# Tuning a nanobody against a CsgH-like domain

The target is a CsgH-like domain-containing protein from Hyphomicrobiales: MEIMMAPTDAPAIHCNIEVVHQNGSVALRVRVVSASATSGDYTLEVQSRGPSGSSDVSQAGAFSGKPEVPIFVGLAGLIMTSGTRSVARLTVQTADARSCSAERVISEE

The starting binder is a nanobody (VHH) of 126 residues: QVQLVESGGGLVQAGGSLRLSCAVSGRTVSTDTNGWFRQAPGKEREFVATIYPGGSSTLYADSVKGRFTISRDTAKNMVFLQMNSLKIEDTALYYCAVKLLNSPGFSRYPSSYNYWGQGTQVTVSS

The two are predicted to dock like this:
């Protein structure tokens, strides 16, 4: 016996971490696009390692949006000094039990 | 060991206010997602509010929006729920909960939370 919670093919959901460059600084922004109207939350974790030390930053929040309209949330600044390597990990969870993850590595030689 | 202890419940007249507190040990509140839920007799546990790490981002149930405020004090490692303009239908056992960053599921769902308190009773009378 099969249990159906949603259409057999869940609507597509896409998420990614965008790098934003402005005024000599770098920040990370979360982009979420869903084929259907959706709500949920995201978690963005950024781990940085470099000669000046290490840092771990976590950010999370809720979102909602219309079908196929990009949702932009979160903005995490990065310190880009020589030898610094940052890893950003994104997790998105929706009310209809879809999930999405992304990872981005940012480094400065 | 993670432990959550709620306090601040009690009997209050409709239109009144209460402030609930949740003392958290074994976890640092600044790095977790924290929530308040409530359960009235014979009903399922209901989402009330969430506060996210990394800022002041929050989420509220429609039934409490504008009346309730979730907040935290990282120095005391505590989470609060300020409840204003209380209604009889707010009568319930109120739980605080902690959701780890890597826990799956949307934060308004009880199943996404890892640790729970024992609850504090709020009773609103006419």

The site lies mostly on three target strand segments, around D41, A60 and Q93. In the binder's CDR2 loop, Y52 hydrogen-bonds to the target's D41 and rests on A60, G61 and A62. In CDR3, F106 covers the target's G40, D41, T94 and A95. Numbering runs sequentially along each chain, without an antibody scheme.

No experiment stands behind these structures or binding outcomes; all are predictions. Each mutant is made from, and compared with, the best design so far, called the template. Every change is in the binder.

## The two loops across the strands

Is G54S+G105A likely to gain or lose affinity? It is likely to lose a great deal. G54 in CDR2 only grazes the target's S58 and Q59, while G105 in CDR3 makes a backbone hydrogen bond to the target's Q93. Neither replacement keeps a lasting contact, and the binder docks differently. Glycine allows backbone shapes that other residues resist, which may matter at either position.

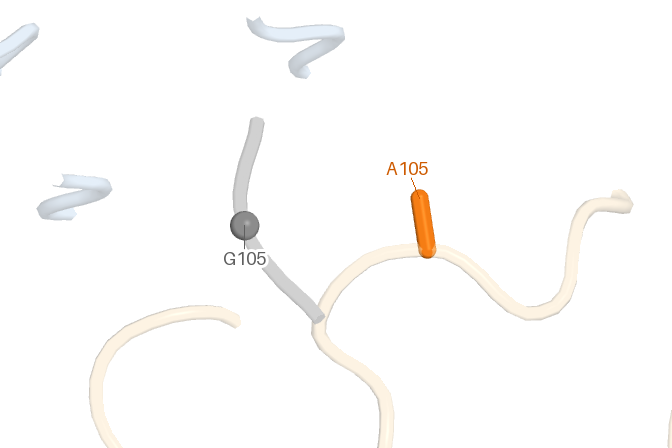
G105A, with the old binder laid onto the new pose and no target residue near enough to draw; in close-ups, old side chains are gray, new ones orange and target residues blue. The close-ups each come from a single predicted structure, whose polar contacts are dashed; only those that persist from model to model count as bonds in the text.

Does S57N+F106L outperform the template in predicted binding? Yes, and it becomes the new template. S57 in CDR2 merely brushes the target, whereas the longer N57 hydrogen-bonds to the target's Y42 and A60 backbone and lies against G61. L106 keeps the phenylalanine's partners and adds the target's Q93. Elsewhere, the binder's L101 reaches the target's S58 and N102 bonds to its E45, although Y109 stops resting on its A95. This comparison cannot divide the credit between the changes.

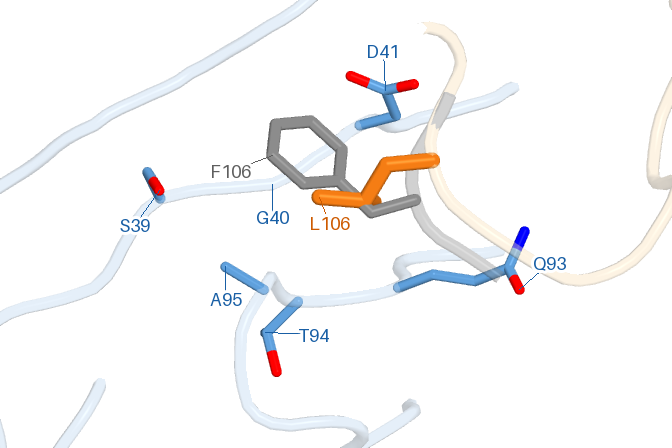
F106L beside the target's G40, D41, Q93, T94 and A95.

## CDR3 and the surface around D41

Does L106R+Y109F make the binder stickier in the model? No, far less sticky. No reliable complex is predicted, so new contacts cannot be read. Arginine puts a long, charged chain where leucine lies snugly, and phenylalanine lacks the hydroxyl suited to Y109's hydrogen bond with the target's A95 backbone. Either could be responsible.

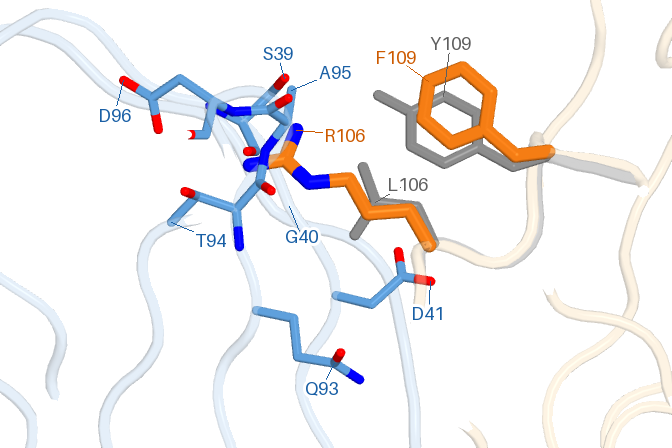
L106R+Y109F laid onto the template's pose, near the target's G40, D41, Q93 and A95.

Is predicted binding preserved in Y52T+L101I? No, it is sharply reduced, and the docking becomes uncertain. Threonine is probably too short to span the target's D41 and A60 to A62 as Y52 does. Isoleucine branches closer to the backbone than L101, which may spoil the fit against the target's T43, E45 and S58.

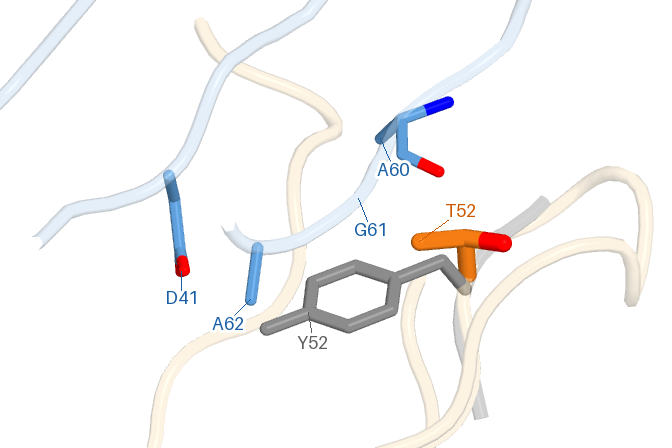
Y52T laid onto the template's pose, with the target's D41, A60, G61 and A62.

Is L106A predicted to improve on the template? No, it is a large step backward. Alanine only skims the target's D41, Q93, T94 and A95 and loses G40. The binder's Y109 settles against A95 again, without making up the loss. This lone change suggests that leucine's nonpolar bulk is needed to cover the patch.

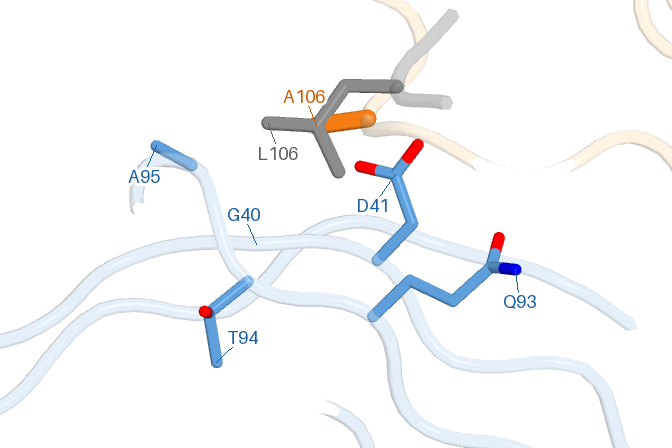
L106A with the target's G40, D41, Q93, T94 and A95.

Does L106P reduce the computed affinity? Yes, steeply, and the model finds no convincing placement. Proline is nonpolar, but its ring folds back onto the backbone. It probably lacks leucine's reach and may also distort the loop between the binder's hydrogen-bonding G105 and S107.

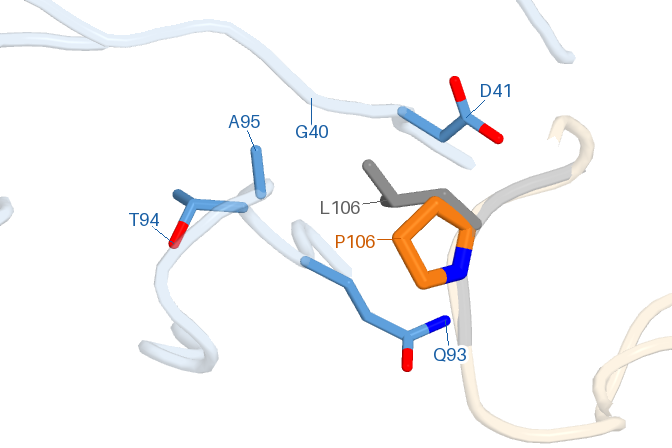
L106P laid onto the template's pose, by the target's G40, D41, Q93, T94 and A95.

## CDR2 along the A60 strand

Is L59I likely to gain or lose affinity? Likely neither, so the template stays. L59 in CDR2 leans on the target's A62, and isoleucine makes only glancing contact there. That this costs so little suggests a peripheral contact.

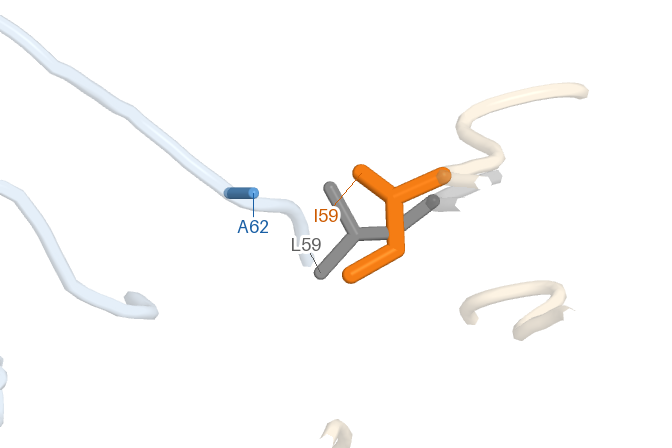
L59I next to the target's A62.

Does Y52I+S107P outperform the template in the prediction? No, it falls far short, with no dependable binding geometry. Both original residues hydrogen-bond to the target's D41, S107 through its backbone as well as its side chain. Isoleucine has no hydroxyl, and proline has neither a hydroxyl nor a backbone NH, so the aspartate plausibly loses its partners in both loops.

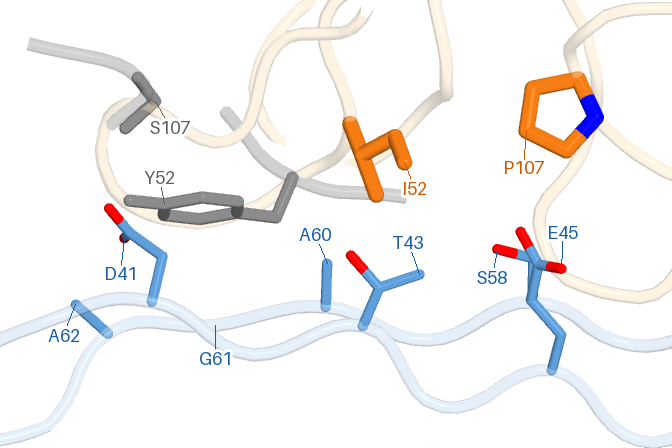
Y52I+S107P with target residues including D41, A60, G61 and A62.

Does P53A+L106D make the modelled binder stickier? No, much less sticky, and its position on the target is unresolved. Alanine offers less surface than P53, which rests on the target's A60. Aspartate at 106 would put a negative charge beside the target's D41. Repulsion is a reasonable guess, but the changes are not tested apart.

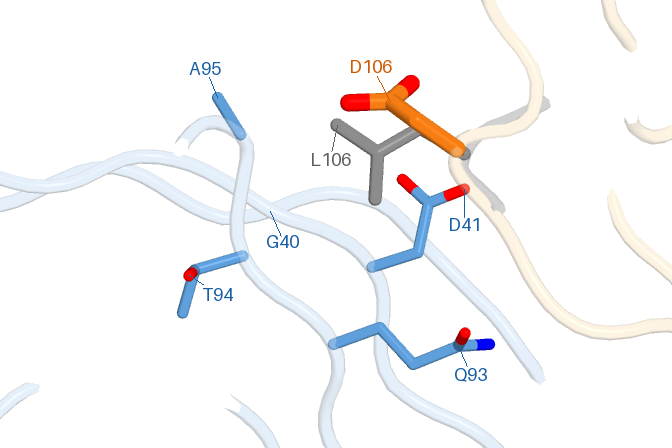
L106D laid onto the template's pose, near the target's G40, D41, Q93, T94 and A95.

Is predicted binding preserved in P53V? It is preserved and improved, and this mutant becomes the template. Valine keeps proline's backbone-to-backbone hydrogen bond with the target's A60 and extends the side-chain contact from A60 to S58 and Q59. Its branched, nonpolar shape favors extended backbones and seems well suited to lying along this strand.

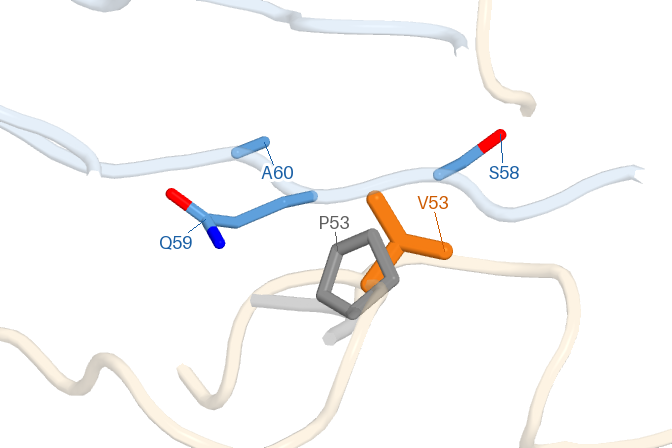
P53V along the target's S58, Q59 and A60.

Is G54P predicted to be an improvement? No, it is a major setback. Proline settles on the target's Q59, where glycine only brushes S58. However, the binder's V53 no longer rests on the target's A60, and N57 loses its hold on the target's Y42 and G61. The rigid ring probably reshapes CDR2, gaining a local contact at its neighbors' expense.

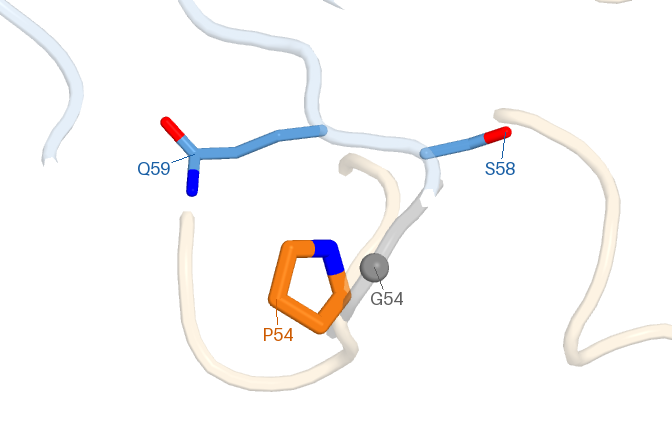
G54P beside the target's S58 and Q59.

## CDR3 near S39 and E45

Does L106F reduce the predicted affinity? Yes, plainly. The restored ring contacts the target's S39 but gives up Q93 and T94. The binder's Y109 regains its bond and contact with the target's A95, while V53 loses the target's S58. Leucine seems the better shape here, which suggests it contributed to the earlier gain from S57N+F106L.

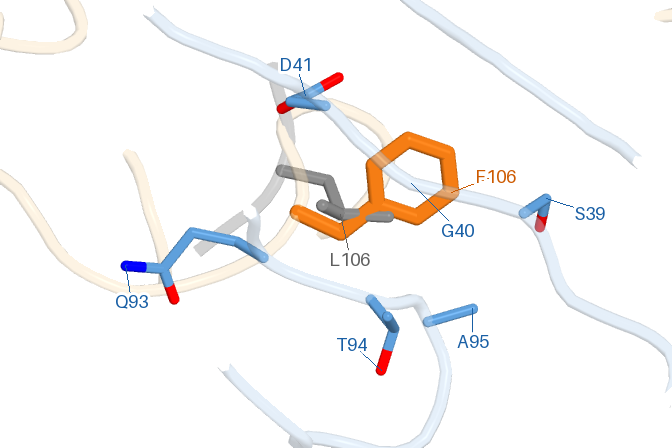
L106F with the target's S39, G40, D41, Q93, T94 and A95.

Is R108Y likely to gain or lose affinity? It is likely to lose some. In the template, R108 hydrogen-bonds to the target's S39. Tyrosine only hovers by S39, G40, D41 and A95, so a long, flexible donor appears to serve this spot better than a ring.

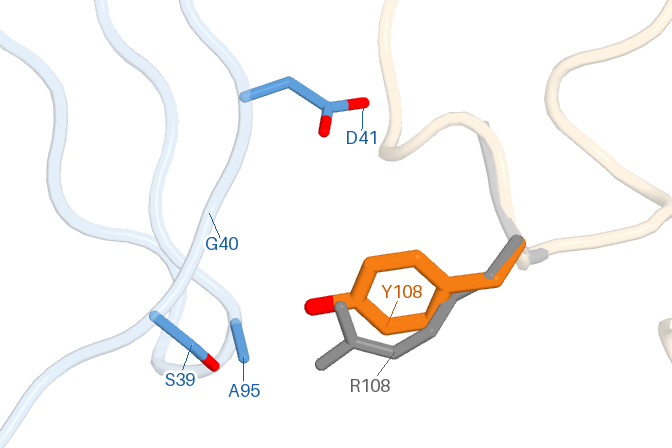
R108Y near the target's S39, G40, D41 and A95.

Does N102K outperform the template in computed binding? No, they perform alike, and the template is kept. N102 now only grazes the target's E45. Lysine could in principle pair with that glutamate, but it forms no lasting contact, so little is gained or lost.

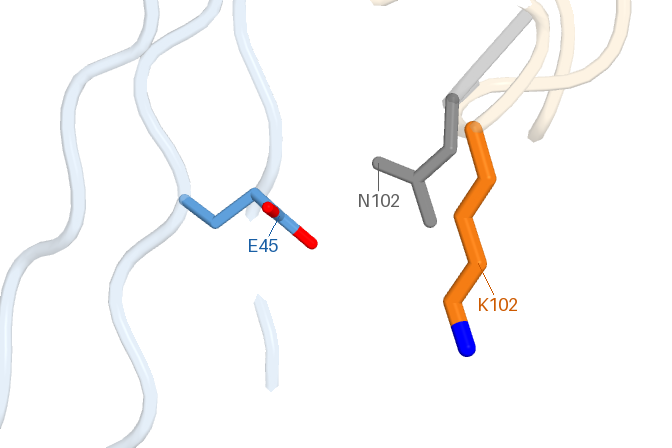
N102K near the target's E45.

## The span from Y42 to A62

Does Y52Q+V53S make the binder stickier in the prediction? No, far less sticky, with no trustworthy arrangement of the two chains. Glutamine can donate hydrogen bonds but lacks tyrosine's flat ring, and serine is smaller and more polar than valine. Together they probably leave the target's S58 to A62 stretch poorly covered.

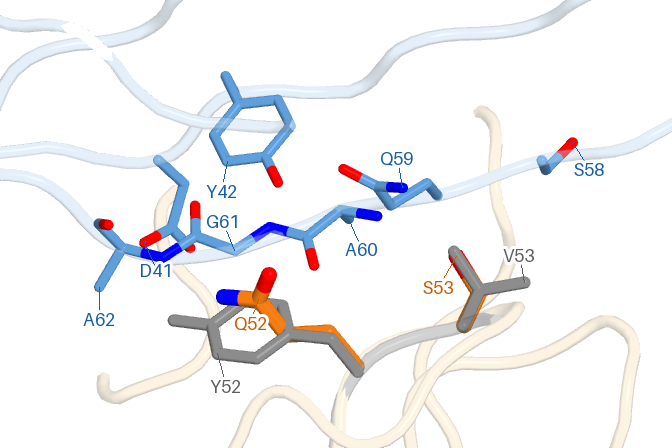
Y52Q+V53S laid onto the template's pose, with the target's D41, Y42 and S58 to A62.

Is modelled binding preserved in N57G+L101G? No, it is greatly reduced. G57 loses asparagine's hydrogen bonds to the target's Y42 and A60, retaining only a faint touch on A60. G101 abandons the target's T43, E45 and S58, and the binder's V53 also slips off the target's Q59. Both loops lose contacts, so neither change can be singled out.

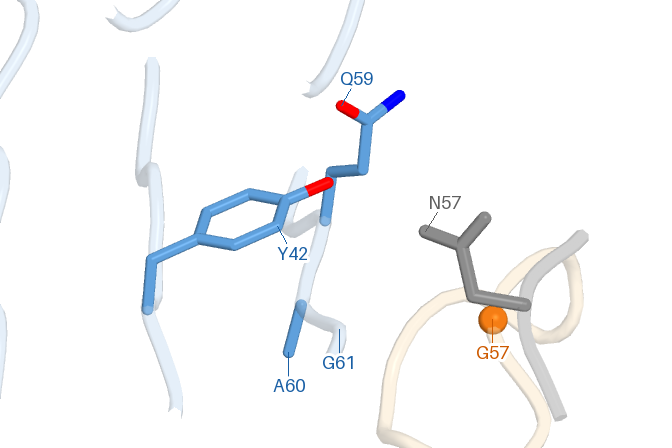
N57G with the target's Y42, Q59, A60 and G61.

Is Y52L+S107H predicted to improve on the template? No, it is a long step backward, and no credible complex emerges. Leucine cannot supply Y52's hydrogen bond to the target's D41, and histidine may be too bulky to approach that aspartate as S107 does.

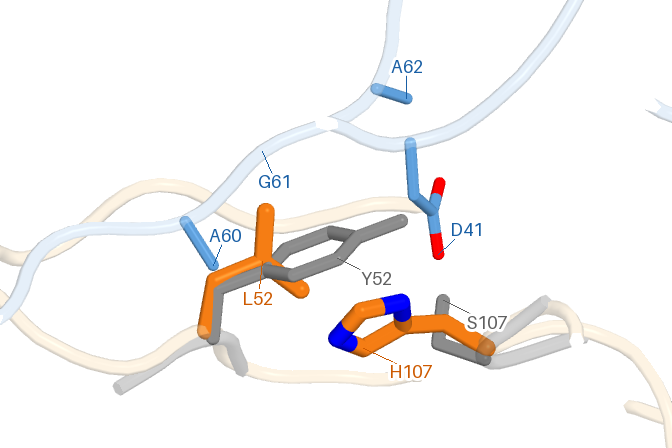
Y52L+S107H laid onto the template's pose, by the target's D41, A60, G61 and A62.

Does N57R+L106G reduce the expected affinity? Yes, severely, and the binding mode is left in doubt. Glycine removes the side chain covering the target's G40, D41 and Q93 to A95, which could suffice given the result with alanine. Arginine may also be too long for N57's place by the target's Y42, but that is not isolated.

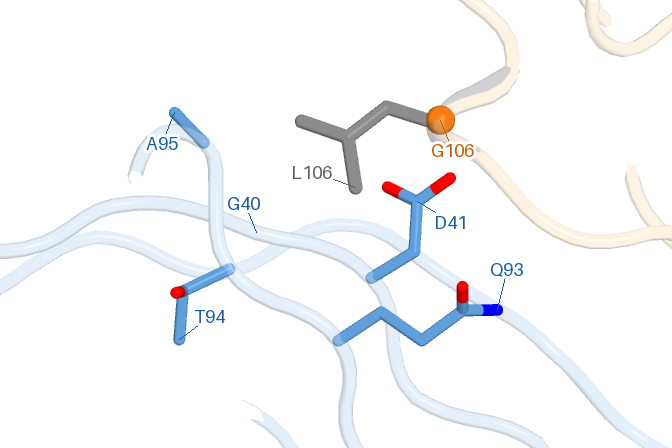
L106G laid onto the template's pose, with the target's G40, D41, Q93, T94 and A95.

## What this target wants from a binder

The best design carries P53V+S57N+F106L. It is predicted to bind far better than the start, with a confidently modelled interface: QVQLVESGGGLVQAGGSLRLSCAVSGRTVSTDTNGWFRQAPGKEREFVATIYVGGSNTLYADSVKGRFTISRDTAKNMVFLQMNSLKIEDTALYYCAVKLLNSPGLSRYPSSYNYWGQGTQVTVSS

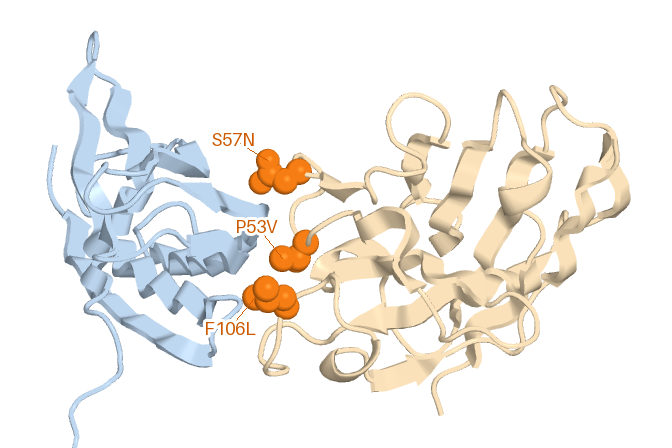
The whole final complex, with the target pale blue, the binder pale orange and side chains that differ from the start as orange spheres.

The predictions favor a binder that surrounds the target's D41 with hydrogen bonds and covers the neighboring strands with well-sized nonpolar groups. In CDR3, position 106 prefers leucine over phenylalanine, and strongly over alanine or proline. R108 supplies a useful donor to the target's S39. In CDR2, position 53 prefers valine to proline along the target's S58 to A60.

The favored design also keeps Y52 and S107 bonded to the target's D41, N57's amide bridging its Y42 and A60, L101 against its T43, E45 and S58, and G105 bonded to its Q93. These binder positions change only in double mutants, so their individual worth is less certain. Positions 59 and 102 tolerate the replacements tried.

The predictions argue against stiffening G54 with proline or shrinking L106. More tentatively, they discourage putting a charge at 106 or replacing the ring and hydroxyl of Y52.